User: The target is a Zn-ribbon domain-containing OB-fold protein from Halobacteria.

Target sequence: MAEPVITETPEGVPRVERTAKRFYDGLEEGVIWGTHCNDCEEHSFPPMTACRSCGSRDIEFTEMSGRGSLQYYSSTMLPSYRFRDEDRMAYGMVQLDEGPYFFTKIEGVDFSSPEAIQEGNEELPVDVVGKPEEVGGSTILVFEVEE

Starting minibinder: DLRERALERLEPERNFLEQLMKFHDTKMLREAKERRAELYERAKQAKTKEEFELIEFEAMQTVSDAANDFKRNQ

The two are predicted to dock like this:
């Protein structure tokens, strides 16, 4: 099986690869990097190479607070994939305090049945806090309901 | 296993995009779904930690762009 091509060209490393590295290195250090636009003052998350709102390239990496609110969640399991409880997860959309929406794994919600999910969503939004979680030798950003 | 981790993220992201498309089927959502399908195939072939991390990162960017665009148009 051929290795996927992640190469440096004579012109340098593609920008998305550098941004991805900064993001994951940050998580390992307990920092949640996003980008801030110096022209329109909006934030982007995950970090970007240009402002999502105005297209400016006058952007900088900025530390995100890690706080936000859960707007929606659900539980997805592939049919016949696995039937054990540890294979079930909640995923949802968080709005970060800085503004951007982000879809990721959610902890601290009741996803035991369709009725529990419906009732849980009716009480949203609720405060959530991002935390790094190590899975498989690398770190992901998970959001957990606060309190 | 990093492959399983990447694949587990890509499936809920696909479901989310499909739900949005049921309400408002846009070119951006179609492109996001195509991008996710490409990322899924890359995840099946990837071997290194850096490759899986890049796949996940590109998926996060793709889904985030779609979610933010959808919310702006509401």
């Amino acid at each position: 099986m051929a290795e996927p091509v992640i190469t440096e060209t004579p012109e340098g490393v593609p920008r998305v690869e550098r941004t991805a590295k900064r993001f994951y290195d940050g998580l390992e250090e307990g920092v949640i990097w996003g980008t801030h636009c110096n022209d329109c003052e909006e934030h982007s998350f995950p970090p970007m190479t240009a402002c999502r709102s105005c297209g400016s390239r006058d952007i900088e990496f900025t530390e995100m607070s890690g706080r936000g609110s859960l707007q929606y969640y659900s539980s997805t399991m592939l049919p016949s994939y696995r039937f054990r409880d540890e294979d079930r997860m909640a995923y949802g959309m968080v709005q970060l305090d800085e503004g951007p929406y982000f879809f990721t794994k959610i902890e601290g919600v009741d996803f035991s049945s369709p009725e529990a999910i419906q009732e849980g969503n009716e009480e949203l939004p609720v405060d959530v806090v991002g935390k790094p979680e190590e899975v498989g030798g690398s770190t992901i950003l998970v959001f957990e309901v606060e309190e | 296993d990093l492959r399983e981790r990447a694949l587990e993220r890509l499936e809920p992201e696909r479901n989310f995009l499909e739900q949005l498309m049921k309400f408002h089927d846009t070119k951006m959502l179609r492109e996001a779904k195509e991008r996710r399908a490409e990322l899924y195939e890359r995840a099946k072939q990837a071997k290194t930690k850096e490759e899986f991390e890049l796949i996940e990162f590109e998926a996060m960017q793709t889904v985030s762009d779609a979610a933010n665009d959808f919310k702006r148009n509401q």

Advisor: Every structure and outcome here is a computational prediction, with no laboratory measurement behind it.

User: The starting design is the reference. What does editing binder Lys49 to Thr, in helix 3, do?

Advisor: The predicted effect is neutral, so the reference stays. Lysine forms a salt bridge with the target's Glu28, hydrogen-bonds to the Gly137 backbone and rests against Ser138. The shorter threonine only grazes Ser138, so those contacts appear dispensable.

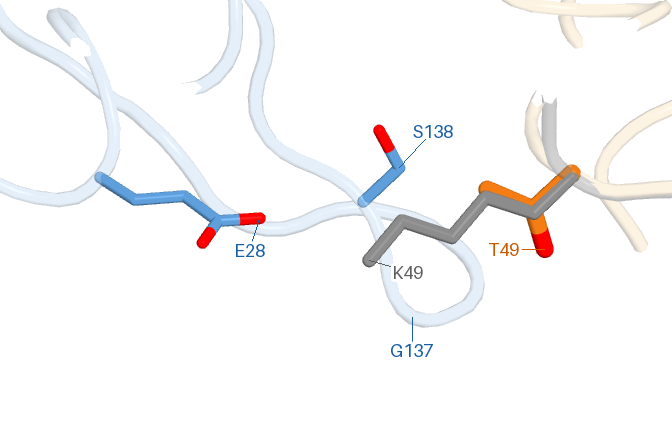
Lys49 to Thr beside target Glu28, Gly137 and Ser138, with the old side chain gray, the new one orange and target residues blue. These views use one predicted model apiece and draw its polar contacts as dashes; the description keeps to bonds found in a majority of the models.

User: What about Arg5 to Ser, in helix 1, with Glu53 to Val, in helix 3?

Advisor: This candidate is also predicted neutral and is dropped. Arg5 hydrogen-bonds to the target's Val135 and Ser138, while serine simply lies against Gly136. Valine keeps Glu53's contact with target Tyr24 but loses its bond to Ser138. Binder Arg9 now bonds to that serine, perhaps compensating.

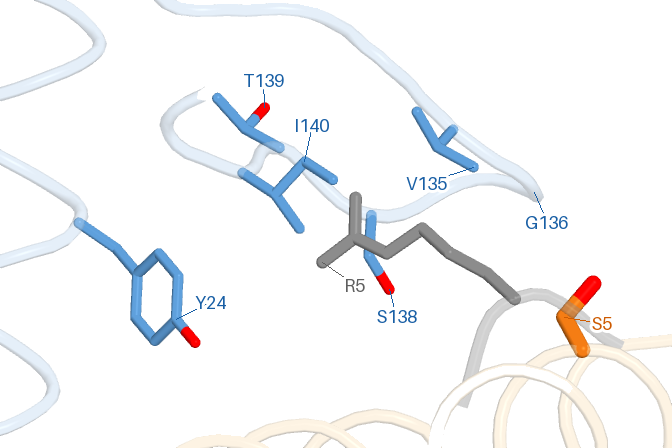
Arg5 to Ser, with target Val135, Gly136, Ser138 and Ile140.

User: And Lys71 to Met, near the end of helix 3?

Advisor: The predicted effect is positive, and this candidate becomes the reference. Lysine lies against the target's Tyr101, and methionine reaches Met93 as well. An uncharged, flexible side chain probably suits this hydrophobic patch better.

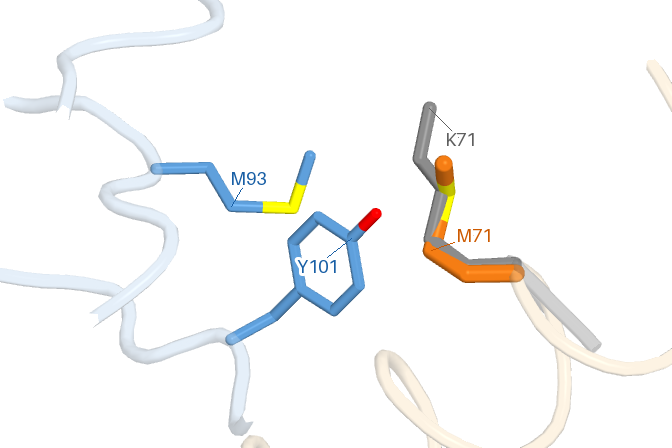
Lys71 to Met, with target Met93 and Tyr101.

User: How does Arg9 to Lys with Glu56 to Gln fare?

Advisor: It has a negative predicted effect, so the reference stands. Arg9, in helix 1, hydrogen-bonds to the backbone of target Phe103, whereas lysine only brushes Val135, Ser138 and Ile140. In helix 3, glutamine loses Glu56's hydrogen bond to target Tyr24. Both edits look conservative, yet either lost bond could matter.

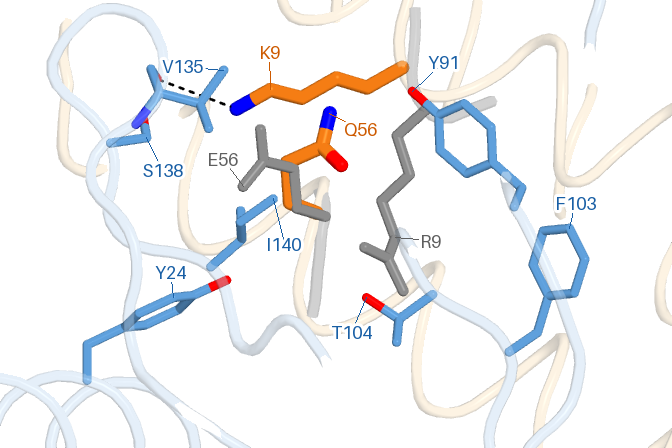
Arg9 to Lys and Glu56 to Gln, with target Tyr24, Phe103 and Ser138.

User: What about Pro12 to Ala with Lys22 to Ser, both in helix 1?

Advisor: Together their predicted effect is positive, and both enter the reference. Alanine keeps proline's contacts with the target's Tyr91 and Phe103 but leaves Thr76. Position 22 makes no lasting contact either way. Binder Glu8 and Gln19 settle against target Met89 and Tyr72, respectively, while Glu56 loses its bond to target Tyr24. Removing proline may give a more regular helix, though neither edit is tested alone.

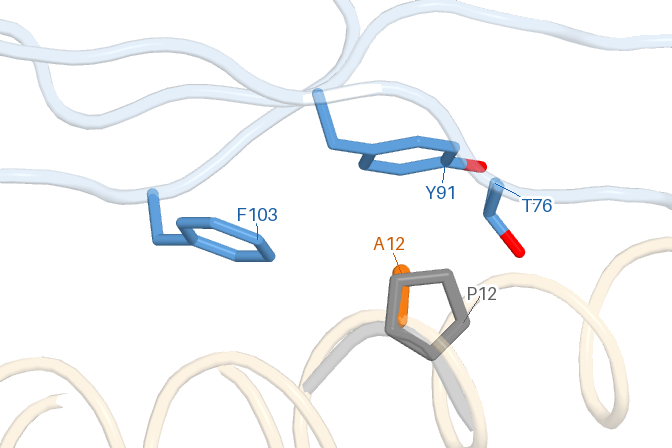
Pro12 to Ala, with target Thr76, Tyr91 and Phe103.

User: And Arg9 to Leu with Glu53 to Tyr?

Advisor: The predicted effect is negative, and neither is kept. Leucine leans on the target's Tyr91 but cannot replace arginine's hydrogen bonds to Thr104 and the Phe103 backbone. Tyrosine retains most of Glu53's contacts with target Tyr24 and Ser138, though a backbone bond to Tyr24 goes. Both candidates lacking Arg9 fall behind, which points to the arginine without isolating it.

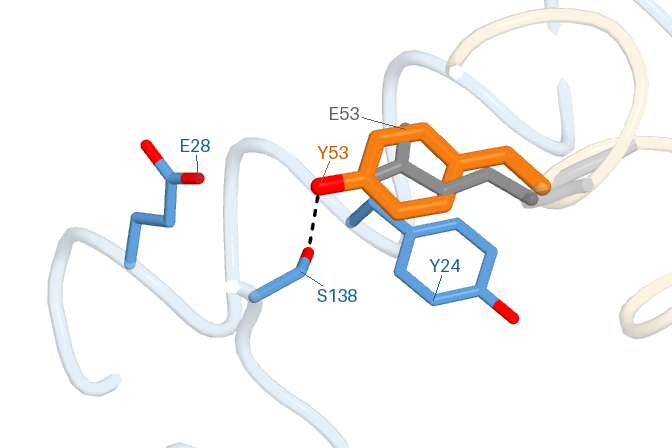
Glu53 to Tyr, with target Tyr24, Glu28 and Ser138.

User: What happens with Gln19 to Phe and Phe57 to Asp?

Advisor: The predicted effect is strongly negative, and the pair is discarded. The binder has no reliable placement, so new contacts cannot be described. In the reference, Gln19 touches the target's Tyr72, and Phe57, in helix 3, fills a largely hydrophobic pocket formed by target Val16, Thr19, Ala20, Phe23, Tyr24, Pro46 and Pro47. Putting a small, charged residue there is the likelier cause, although the other edit may contribute.

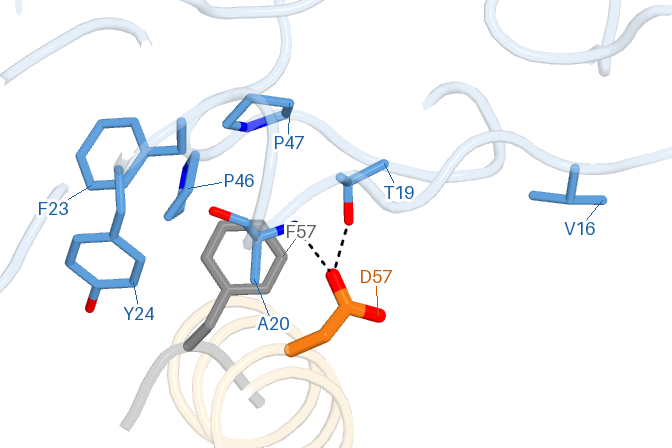
Phe57 to Asp, with target Val16, Ala20, Phe23, Tyr24, Pro46 and Pro47.

User: And Gln19 to Pro alone?

Advisor: This has a negative predicted effect and is not kept. The contact with target Tyr72 disappears, and proline, lacking a backbone amide hydrogen, may distort helix 1. Binder Glu53 also ends up near the like-charged target Glu28.

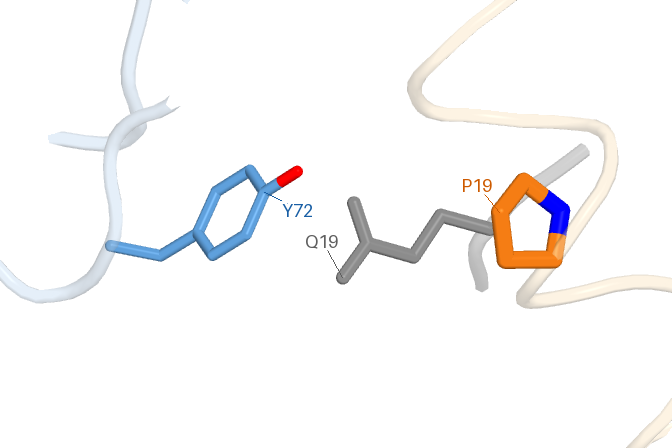
Gln19 to Pro, with target Tyr72.

User: What does Glu8 to Asn do in helix 1?

Advisor: Its predicted effect is neutral, leaving the reference as it is. Contact shifts from the target's Met89 to Leu78, apparently an even trade.

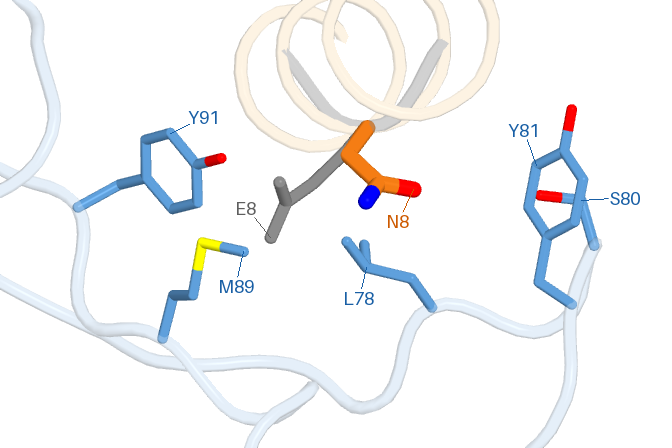
Glu8 to Asn, with target Leu78 and Met89.

User: And Glu58 to Leu, in helix 3?

Advisor: The prediction is essentially unchanged, as is the reference. Glutamate skims the target's Val16, and leucine sits more firmly against it, but this added hydrophobic contact brings no evident gain.

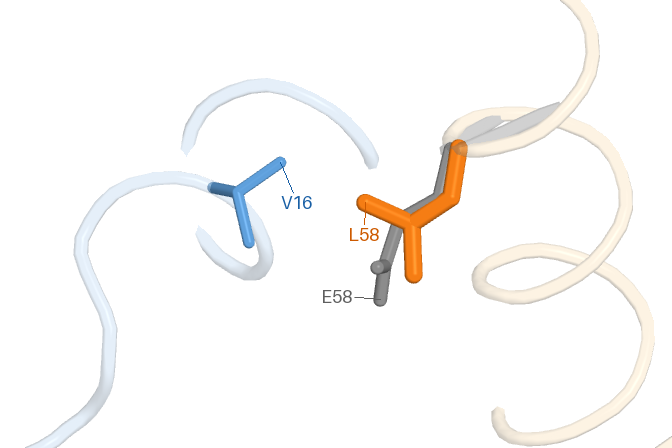
Glu58 to Leu, with target Val16.

User: How about Glu41 to Gln, in helix 2, with Asp65 to Ala, in helix 3?

Advisor: The pair has a neutral predicted effect and is left out. Position 41 has no stable target contact before or after. Alanine still touches the target's Arg52 but gives up aspartate's salt bridge, which therefore seems optional.

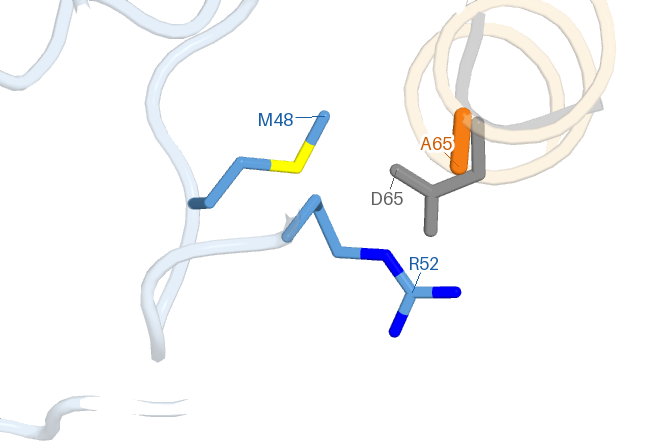
Asp65 to Ala, with target Met48 and Arg52.

User: What about Glu13 to Lys, in helix 1?

Advisor: The predicted effect is negligible, and the reference holds. Both residues lie against the target's Phe103, suggesting that their carbon chains matter more than their charge.

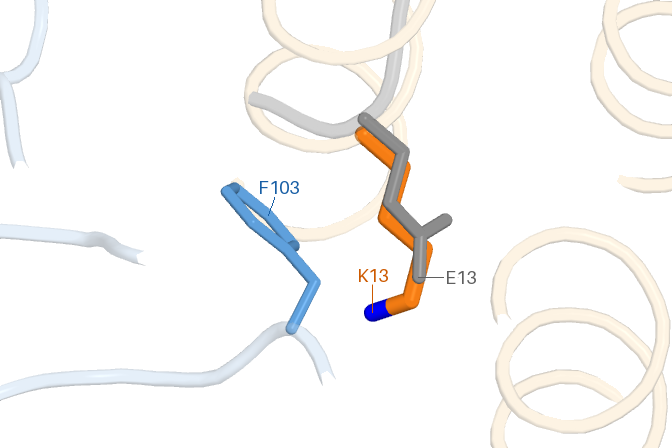
Glu13 to Lys, with target Phe103.

User: And Ser64 to Asp with Ala67 to Leu, both in helix 3?

Advisor: Here the predicted effect is negative, so both are dropped. Serine hydrogen-bonds to the backbone of target Phe45 and Tyr101. Aspartate instead bonds to the Phe103 backbone and presses against Pro46 and Phe102. Alanine just reaches target Met93, while leucine contacts Met93, Tyr101 and Phe102. Binder Arg9 also loses its bond to target Thr104. The added bulk or charge may unsettle a close fit, but the edits cannot be separated.

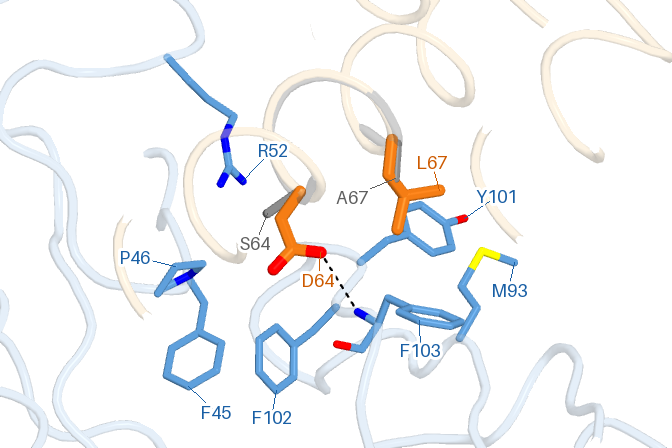
Ser64 to Asp and Ala67 to Leu, with target Phe45, Met93, Tyr101 and Phe102.

User: What does Glu8 to Ser do?

Advisor: It is predicted neutral and is not carried forward. Serine exchanges the contact with target Met89 for a hydrogen bond to Tyr91, with no net benefit.

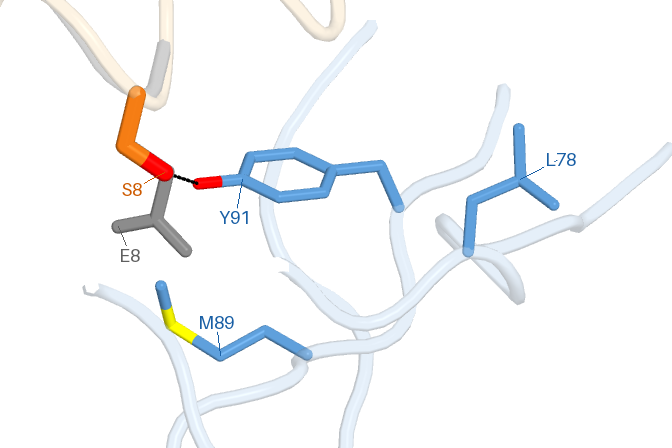
Glu8 to Ser, with target Met89 and Tyr91.

User: And Leu54 to Arg with Gln61 to Phe, both in helix 3?

Advisor: The reference stays, because the predicted effect is negative. Arginine gains a salt bridge with the target's Glu17 but loses leucine's contact with Val16. Phenylalanine keeps glutamine's contact with target Met48 but loses Pro46 and the hydrogen bond to the Pro47 backbone, which its ring cannot form. Either edit could loosen the fit around binder Phe57.

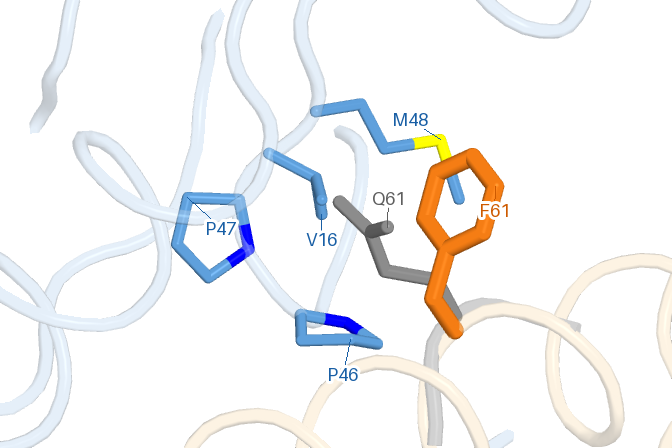
Gln61 to Phe, with target Pro46, Pro47 and Met48.

User: What about Glu8 to Leu with Glu58 to Asp?

Advisor: The predicted effect is neutral, and neither is adopted. Leucine extends from the target's Met89 to Thr76, Met77, Leu78 and Tyr91, while aspartate loses the faint touch on Val16. The contacts do not explain why this broader packing brings no gain.

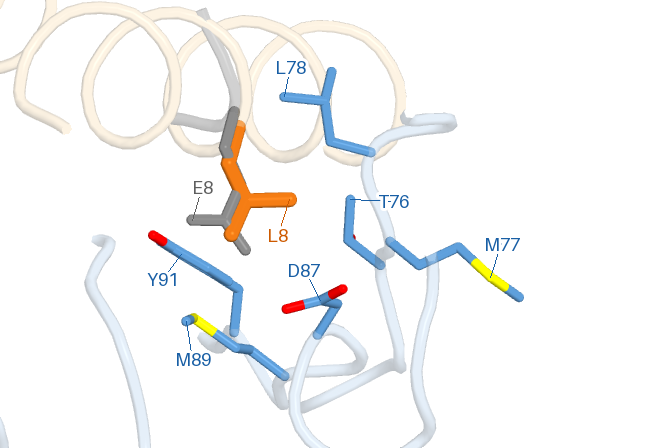
Glu8 to Leu, with target Thr76, Met77, Leu78, Met89 and Tyr91.

User: And Ala67 to Gly?

Advisor: This comes out neutral in the prediction, so alanine remains. Glycine gives up a marginal contact with target Met93 that seems to contribute little.

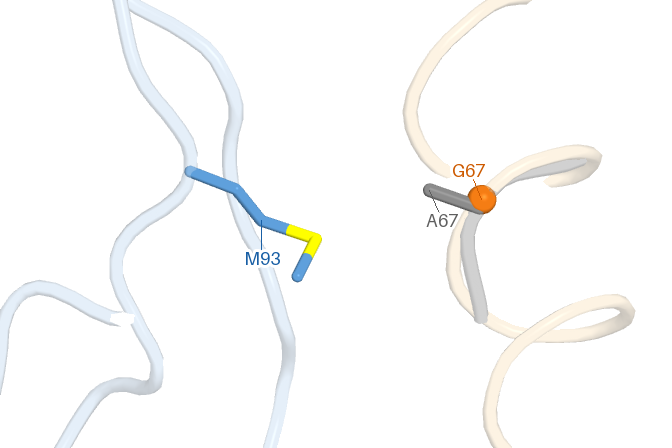
Ala67 to Gly, with target Met93.

User: Which design is best overall?

Advisor: It is the reference carrying Pro12 to Ala, Lys22 to Ser and Lys71 to Met. Relative to the start, the predicted effect is strongly positive, and the interface is modelled with confidence.

Final sequence: DLRERALERLEAERNFLEQLMSFHDTKMLREAKERRAELYERAKQAKTKEEFELIEFEAMQTVSDAANDFMRNQ

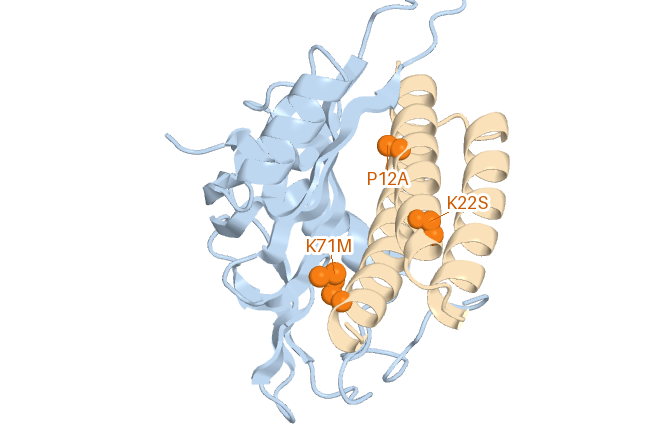
The final complex, with the target pale blue, the binder pale orange and side chains that differ from the start as orange spheres.

User: What does this target want from a binder?

Advisor: The predictions favor hydrophobic packing by helices 1 and 3, supported by hydrogen bonds to the target's backbone. In helix 3, that means aromatic Phe57 in the pocket by target Phe23 and Tyr24, flanked by nonpolar Leu54 and Met60. Gln61 and small, polar Ser64 bond to the target's backbone, as does Asn68, and Met71 covers target Met93 and Tyr101. In helix 1, they favor Arg9 for its hydrogen bonds, helix-friendly Ala12, and Gln19 against target Tyr72, with Phe16 meeting the target's Phe103. Of these, only Met71 and Gln19 are supported by single edits. The rest depend on paired edits or modelled contacts alone.

Binder positions 8, 13, 49, 58 and 65 tolerate the edits tried, and salt bridges appear to add little. The predictions argue against proline at 19 and, less directly, against proline at 12, charge at 57, added bulk at 64 and 67, and giving up the backbone bonds made by Arg9 or Gln61.